# Side-chain swaps in a minibinder against 6-phosphogluconolactonase

The target is 6-phosphogluconolactonase from *Xylella fastidiosa*.

Target sequence: MTPPNDARITLMNYDDPLEWAQSVTRELENILLQEITQRGRASLLLSGGTTPARVYETLATRPLDWSKIDIGLVDERWLSPQDKDSNAWLVRHTLLEHAKHATFLPLIRPGKTLNQCVHDANLQITHSPPPCAAVLGMGNDGHTASLFPGSLDLPKAISTLQPYVALDATGCPGAGVWPLRITLTPAGLSNIPHRLLLLCGKQKMQVLETALSCKDALDYPIRTAIDLPNARLRVHWCA

Starting binder sequence: PPLFSDDLSDETFLRLAREFVEAFVESGISWLEFRRLLREQFPPGSSYERQRAFLLFYHEFYRKNRHLYRDLYDDDQ

Computed backbone of the complex, before any changes:
């Protein structure tokens, strides 16, 4: 498989999952250290999924001043943050298990409606310095965050100026059994200077190649991250 | 051209939509092709509720026929 060559992305490829996790960890560690030096704190947005979990476990071992780091989420399923299917649960049981002094900022808060959670997420991100980095994944359907192709909410989600929105992915196979989401939008992502896409396997590379050649972000929403103009999307792919 | 007019009663629409989507899913047409069909059948201004019903029927029958769509179920995110 020939890796894509496209000016919108920077591609690093790896044969060894350990080397992949270590390299991504060093990049994130350097970004966090620079932000702490410049601003006294750093904020990092994370996605769920099994692919980034290995990186989170590795990053948690790094000798960062975690008391100066806020951890938020790119997206979340509409369910209790204590549920094992939540992205909050994943982050707590990979990164935060060892990085205990980091501040965690969940998207779903008990006792609030989905719309209240979206409102609170937008207030928090607009009243703080932008996150220095976002860690993204991509589904086999080309979605990133919770921007699912086929969602009736997708056109509004990709055109809004709000950093976070609710999105109903009912009927979208990639969303599985949790169709109600809160998600970072392309507008929100555009304010984040370091954008990492973590991918594993040949199928994901094929989807990425198709997305790079396809002009319709409604069919390949990862295009909304690829096409942002002020920084390249940094793709870390492990074969 | 659209297969379903806004003139149909909701009851008639739902019955025909369910039958159509089931047949479509059984034919093994890709999710991308289904999304393009949906956009053709429901131009801007179409009923959100009717479009959502189509998607609910697709999801219901898609799960019955997952072997036709296994590429979409490998969700690593």
């Amino acid at each position: 498989m020939t890796p894509p060559n496209d000016a919108r992305i920077t591609l690093m490829n790896y044969d060894d999952p350990l080397e992949w996790a270590q390299s991504v960890t060093r990049e994130l560690e350097n970004i966090l250290l620079q932000e702490i030096t410049q601003r006294g704190r750093a904020s990092l947005l994370l996605s769920g999924g099994t692919t980034p979990a290995r990186v989170y476990e590795t990053l948690a071992t790094r000798p960062l001043d975690w008391s100066k780091i806020d951890i938020g989420l790119v997206d979340e399923r509409w369910l209790s943050p204590q549920d094992k299917d939540s992205n909050a649960w994943l982050v707590r049981h990979t990164l935060l298990e060892h990085a205990k002094h980091a501040t965690f900022l969940p998207l779903i808060r008990p006792g609030k409606t989905l719309n209240q959670c979206v409102h609170d997420a937008n207030l928090q991100i607009t009243h703080s310095p932008p996150p220095c980095a976002a860690v993204l994944g991509m589904g086999n359907d080309g979605h990133t965050a919770s921007l699912f192709p086929g969602s009736l909410d997708l056109p509004k989600a990709i055109s809004t100026l709000q950093p976070y929105v609710a999105l109903d992915a009912t009927g979208c196979p990639g969303a599985g059994v949790w169709p109600l989401r809160i998600t970072l939008t392309p507008a929100g992502l555009s304010n984040i200077p370091h954008r990492l896409l973590l991918l594993c396997g040949k199928q994901k590379m094929q989807v990425l190649e198709t997305a790079l050649s396809c002009k319709d972000a409604l069919d390949y929403p990862i295009r909304t991250a690829i096409d942002l103009p002020n920084a390249r999307l940094r793709v870390h792919w492990c074969a | 051209p659209p297969l379903f007019s806004d003139d149909l009663s909701d009851e008639t629409f739902l019955r025909l939509a369910r039958e159509f989507v089931e047949a479509f899913v059984e034919s093994g047409i890709s999710w991308l092709e289904f999304r393009r069909l949906l956009r053709e059948q429901f131009p801007p201004g179409s009923s959100y509720e009717r479009q959502r019903a189509f998607l609910l029927f697709y999801h219901e029958f898609y799960r019955k026929n997952r072997h036709l769509y296994r590429d979409l179920y490998d969700d690593d995110q």

Every structure and binding outcome described here is computed rather than measured.

## The binder helices

The first variant carries W31Y and L32R in binder helix 2. Neither original residue has assignable contacts, because the starting design cannot be placed reliably on the target. The predicted effect is neutral, and the starting design remains the parent sequence. The variant's placement is also uncertain.

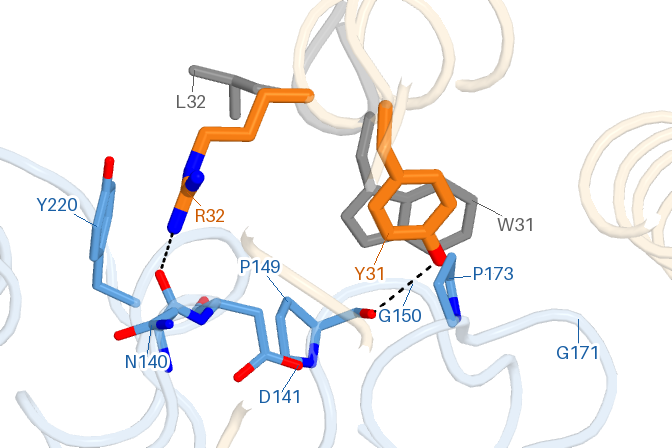
W31Y and L32R with target P149, P173 and Y220, showing old side chains in gray, new ones in orange and target residues in blue. These views use one predicted model apiece and draw its polar contacts as dashes; the text goes by what most predictions agree on, which may be fewer bonds.

The next variant combines F20A in helix 1 with H59Q in helix 3, again at positions without defined contacts. It is expected to be a far stronger binder and becomes the parent sequence. Binder Q59 lies against target G171, while A20 makes no consistent target contact. Glutamine may fit the exposed glycine backbone better, or alanine may alter how the helices pack, but the two effects cannot be separated.

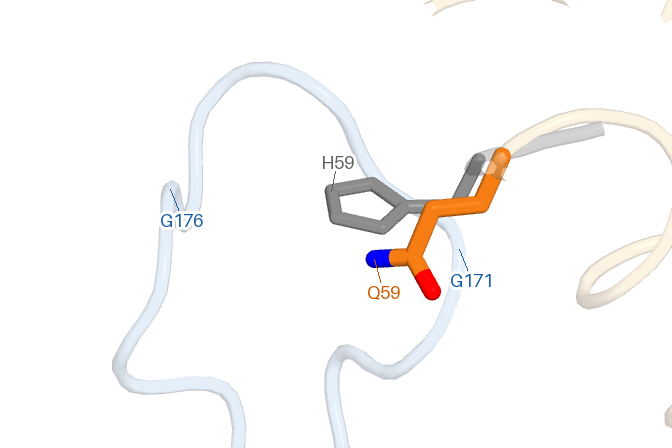
H59Q with target G171 and G176.

W31Y is then made alone. The tryptophan hydrogen-bonds to the backbone of target P149 and covers G150, C172 and P173. The swap is predicted to destabilize the complex and is dropped. Tyrosine keeps the hydrogen bond and the P173 contact but no longer covers G150 or C172. Among other shifts, binder R35 loses its hydrogen bond to the target D219 backbone. The smaller ring may fit less well in this particular background.

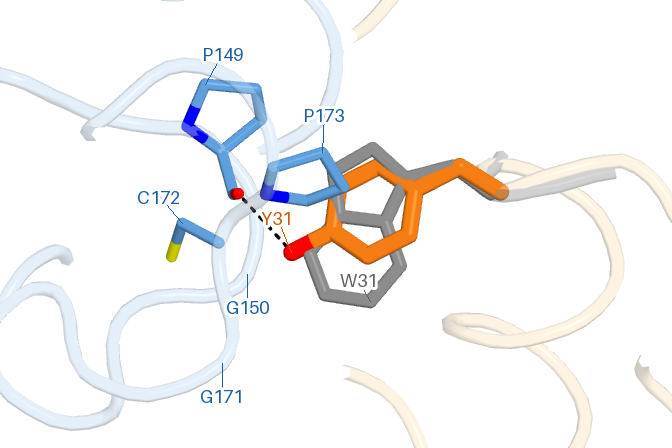
W31Y with target P149, G150, C172 and P173.

## The surface around target L152 and D219

Q51L changes a helix 3 residue that rests on target L152, and the accompanying L72Y changes a loop residue touching target D141 and P173. The predicted effect is strongly negative, so neither is kept. The binder no longer has a well-defined placement, which leaves open whether lost polarity at 51 or added bulk at 72 is responsible.

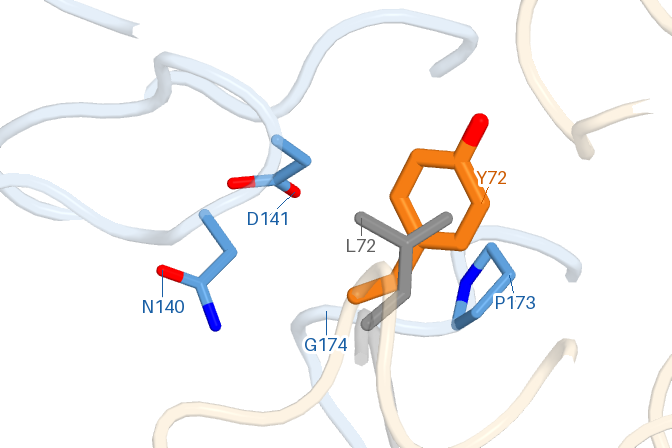
L72Y with target N140, D141, P173 and G174.

L32F and R35F place aromatic rings on helix 2. Binder L32 touches target D219, while R35 forms a salt bridge with D219, hydrogen-bonds to its backbone and lies along P149 and G150. This variant is expected to be a much weaker binder and is set aside. Its contacts are unresolved, but phenylalanine cannot pair with a carboxylate, making the missing salt bridge a plausible cause.

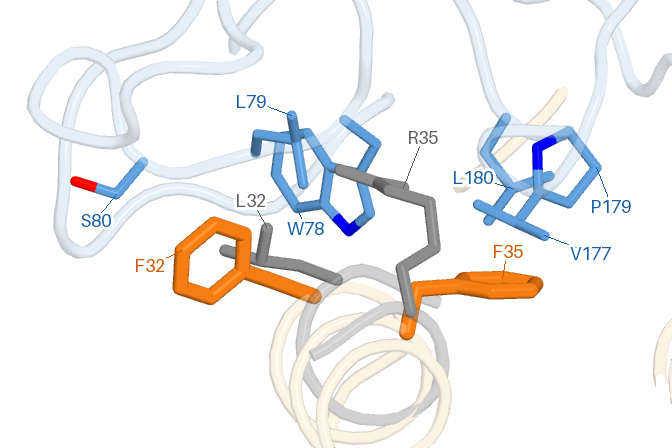
L32F and R35F, with the old binder superimposed on the new pose, beside target W78, V177 and P179.

Another variant joins L32F to Q51M and L55M, replacing the leucine beside target D219 and the helix 3 residues against target L152. The combination is predicted to destabilize the complex, and the parent sequence stands. No dependable arrangement emerges. Flexible methionines may hold L152 less snugly, although the phenylalanine could equally be at fault.

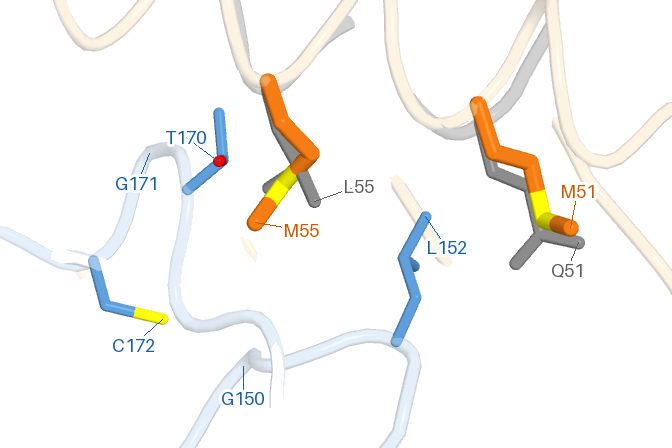
Q51M and L55M with target G150, L152 and T170.

R36P replaces a helix 2 arginine that forms a salt bridge with target D219. Its predicted effect is strongly negative, and it is discarded. The binding orientation becomes uncertain. Besides removing the charge, proline lacks the backbone NH needed for helical hydrogen bonding and probably distorts helix 2.

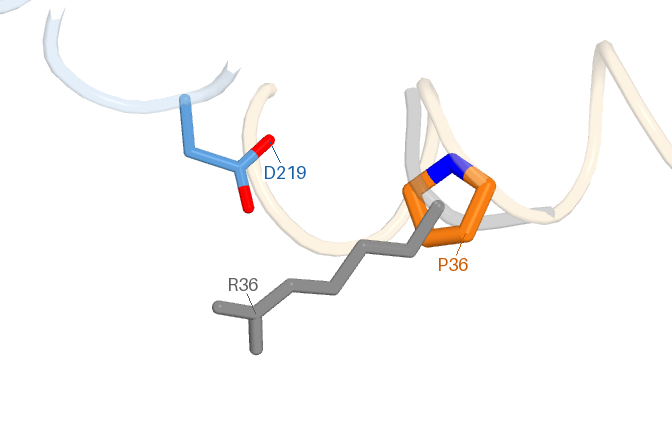
R36P with target D219.

## The C-terminal loop and helix contacts

L72K and D75N both lie in the binder's C-terminal loop, where L72 touches target D141 and P173 and D75 has no consistent partner. The result is expected to be a far weaker binder and is not retained. No reliable contacts are available to explain this, though charged lysine may suit the proline surface less well than leucine.

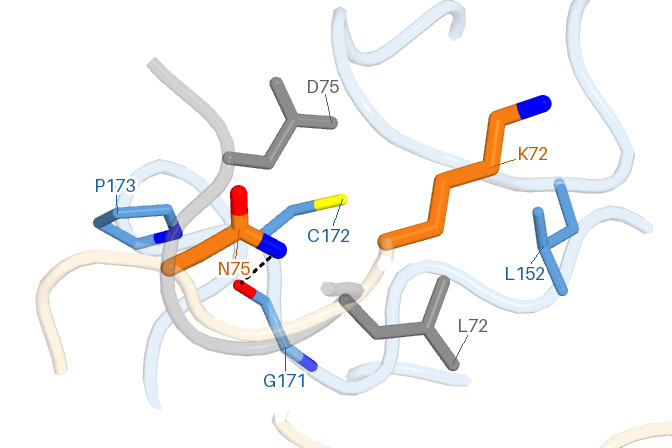
L72K and D75N, with the old binder overlaid on the new pose, beside target L152, G171 and P173.

R52N in helix 3 comes with the loop swaps D75V and D76Q. Binder R52 pairs with target D168 and hydrogen-bonds to T170, while D75 is largely free. Binder D76 pairs with target K204 and hydrogen-bonds to target T50 and T51. The swaps are predicted to destabilize the complex severely and are dropped. The model settles on no clear placement, perhaps because neutral amides cannot replace either salt bridge.

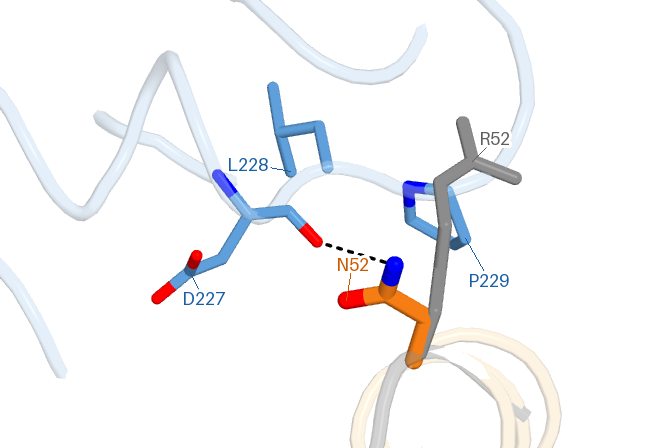
R52N, with the old binder superimposed on the new pose, beside target D227, L228 and P229.

W31Y, R52L and L72E together alter the residues facing target P149, D168 and D141, respectively. The predicted effect is strongly negative, leaving the parent sequence unchanged. New contacts cannot be assigned. Leucine cannot pair with D168, and glutamate might be repelled by D141, so either could add to any cost of the tyrosine.

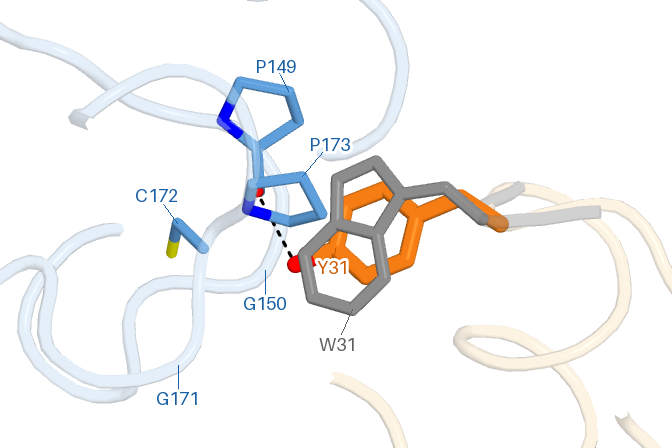
W31Y with target P149, G150, G171 and P173.

## Target Y220 and the G171–V177 segment

L32R and L38F in helix 2 are combined with Y62R in helix 3. Beforehand, L32 touches target D219, L38 has no regular partner, and Y62 leans on target P173. This variant is expected to be a stronger binder and becomes the parent sequence.

Binder R32 now contacts and hydrogen-bonds to target Y220, F38 reaches L152, and R62 stays on P173. Binder Q59 and R63 gain hydrogen bonds to the backbones of target G171 and G176, and binder Q77 gains one to target H143. These additions may outweigh the loss of R36's salt bridge and R35's backbone hydrogen bond with target D219, though no single swap can be credited.

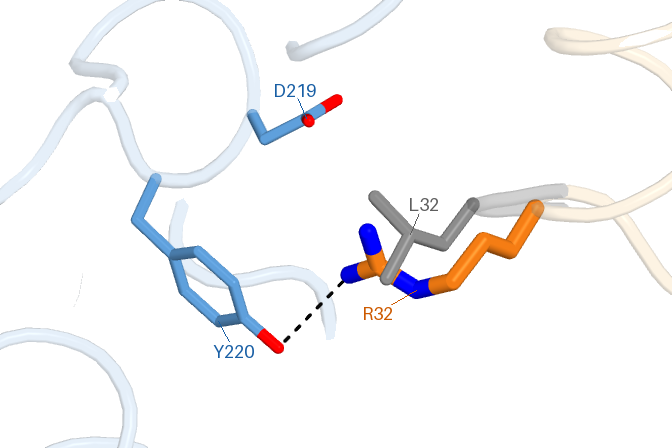
L32R with target D219 and Y220.

R63D reverses the charge of a helix 3 residue that hydrogen-bonds to the target G176 backbone and touches V177. Predicted binding is essentially unchanged, and the parent sequence keeps R63. The aspartate finds no steady partner, and binder R32 leaves target Y220. New hydrogen bonds, from binder R62 to the target G171 backbone and from the binder D71 backbone to target N140, may compensate.

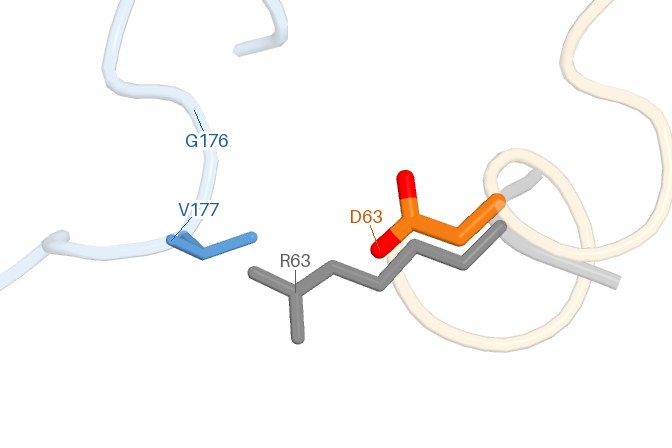
R63D with target G176 and V177.

## Target P149, P173 and their surroundings

W31L, R32V and D75H are introduced together. Binder W31 hydrogen-bonds to the target P149 backbone and covers G150 and G171–P173, R32 engages Y220, and D75 only grazes target R77, H143 and G174. A much weaker binder is expected, and the variant is rejected. Its position is unresolved, but the aliphatic side chains at 31 and 32 cannot supply the earlier hydrogen bonds, which may contribute.

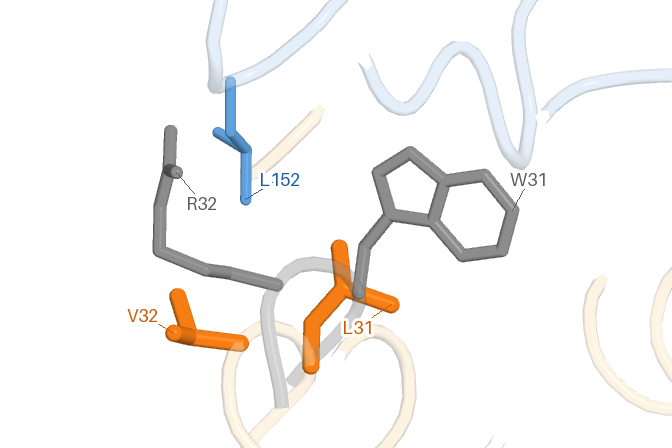
W31L and R32V, with the old binder overlaid on the new pose, beside target L152.

The next swaps are R32I, L55S and Q77N. Binder R32 meets target Y220 and L55 meets L152, while the terminal Q77 touches target G137 and hydrogen-bonds to H143 and the A145 backbone. The set is predicted to destabilize the complex greatly and is not carried forward. No trustworthy geometry results. Each replacement is shorter than the original and may fail to reach its partners.

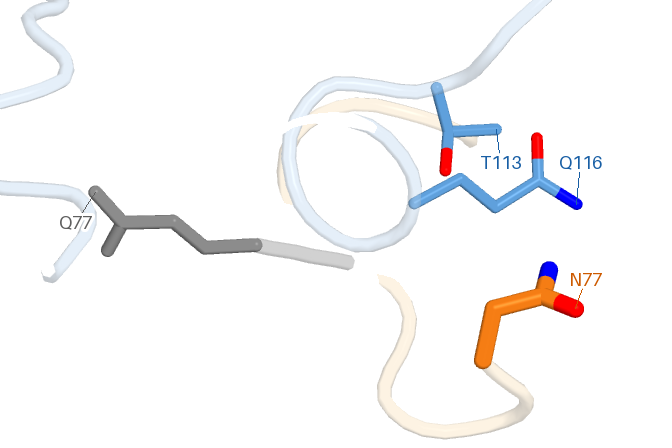
Q77N, with the old binder superimposed on the new pose, beside target T113 and Q116.

W31Y is made alone again, now alongside R32, F38 and R62. The tryptophan it replaces bonds to the target P149 backbone and spans G150 and G171–P173. The predicted effect is slightly positive, and the variant becomes the parent sequence. As before, Y31 retains the hydrogen bond and the P173 contact. Some packing is lost, so the contacts do not explain the gain. The contrast with the earlier single swap suggests that the preferred ring depends on the surrounding binder residues.

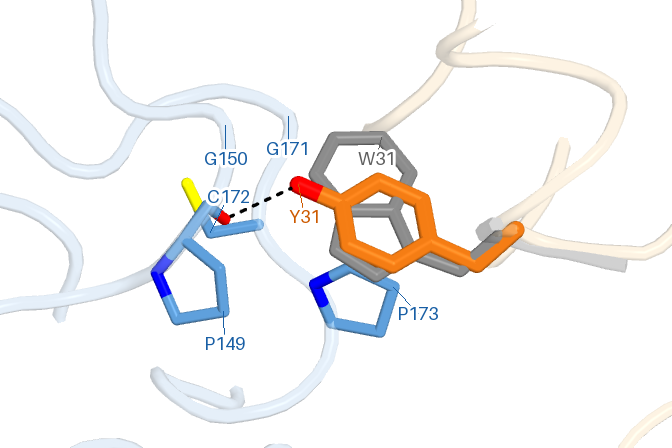
W31Y with target P149, G150 and G171–P173.

Q51K in helix 3 is paired with Y73F in the loop, where the old residues touch target L152 and P173, respectively. The variant is expected to be a far weaker binder and is not adopted. K51 still touches L152, and F73 keeps P173 while adding target N140, D141 and a backbone hydrogen bond with G174. Binder R32 also gains contacts, but L55 and Q59 stop packing against target T170, and Y58 leaves G171. A loosening of helix 3 may outweigh the additions.

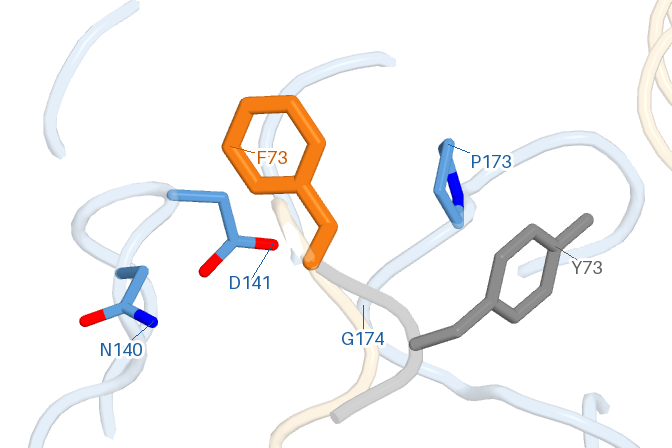
Y73F, with the old binder overlaid on the new pose, beside target N140, D141, P173 and G174.

## The interface as a whole

The best design carries F20A, W31Y, L32R, L38F, H59Q and Y62R. It is expected to be a far stronger binder than the starting design, and its interface is modelled with moderate confidence.

Final binder sequence: PPLFSDDLSDETFLRLAREAVEAFVESGISYREFRRLFREQFPPGSSYERQRAFLLFYQEFRRKNRHLYRDLYDDDQ

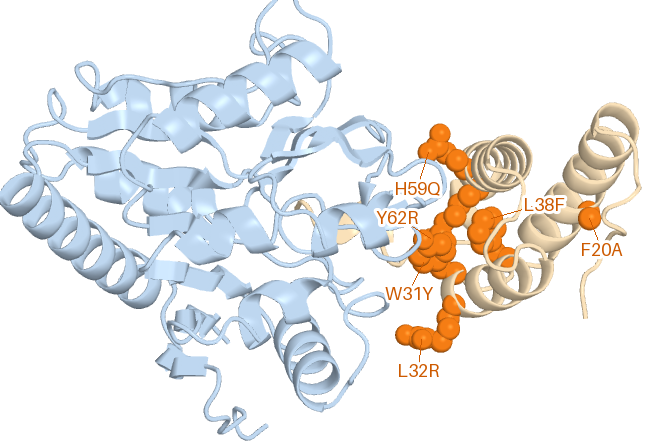
The final complex, with the target in pale blue, the binder in pale orange and side chains that differ from the start as orange spheres.

On binder helix 2, the predictions favor a hydrogen-bonding aromatic residue at 31 for target P149 and P173, with the choice of tyrosine or tryptophan depending on context. They also favor arginines at 35 and 32, facing target D219 and Y220. Target L152 is surrounded by binder F38, Y48, Q51 and L55, a largely hydrophobic group.

On helix 3, the favored arrangement pairs R52 with target D168 and keeps L55, Y58, Q59 and R62 against target T170–P173. Position 63 tolerates charge reversal. In the loop, the best design retains L72, Y73 against target P173, and an acidic D76, which now pairs with target R77.

The predictions disfavor proline at 36, neutral replacements at 35, 52 or 76, charged residues at 72, and gains in loop contact at the expense of helix 3. Most of these preferences come from combined swaps and remain tentative for any single position.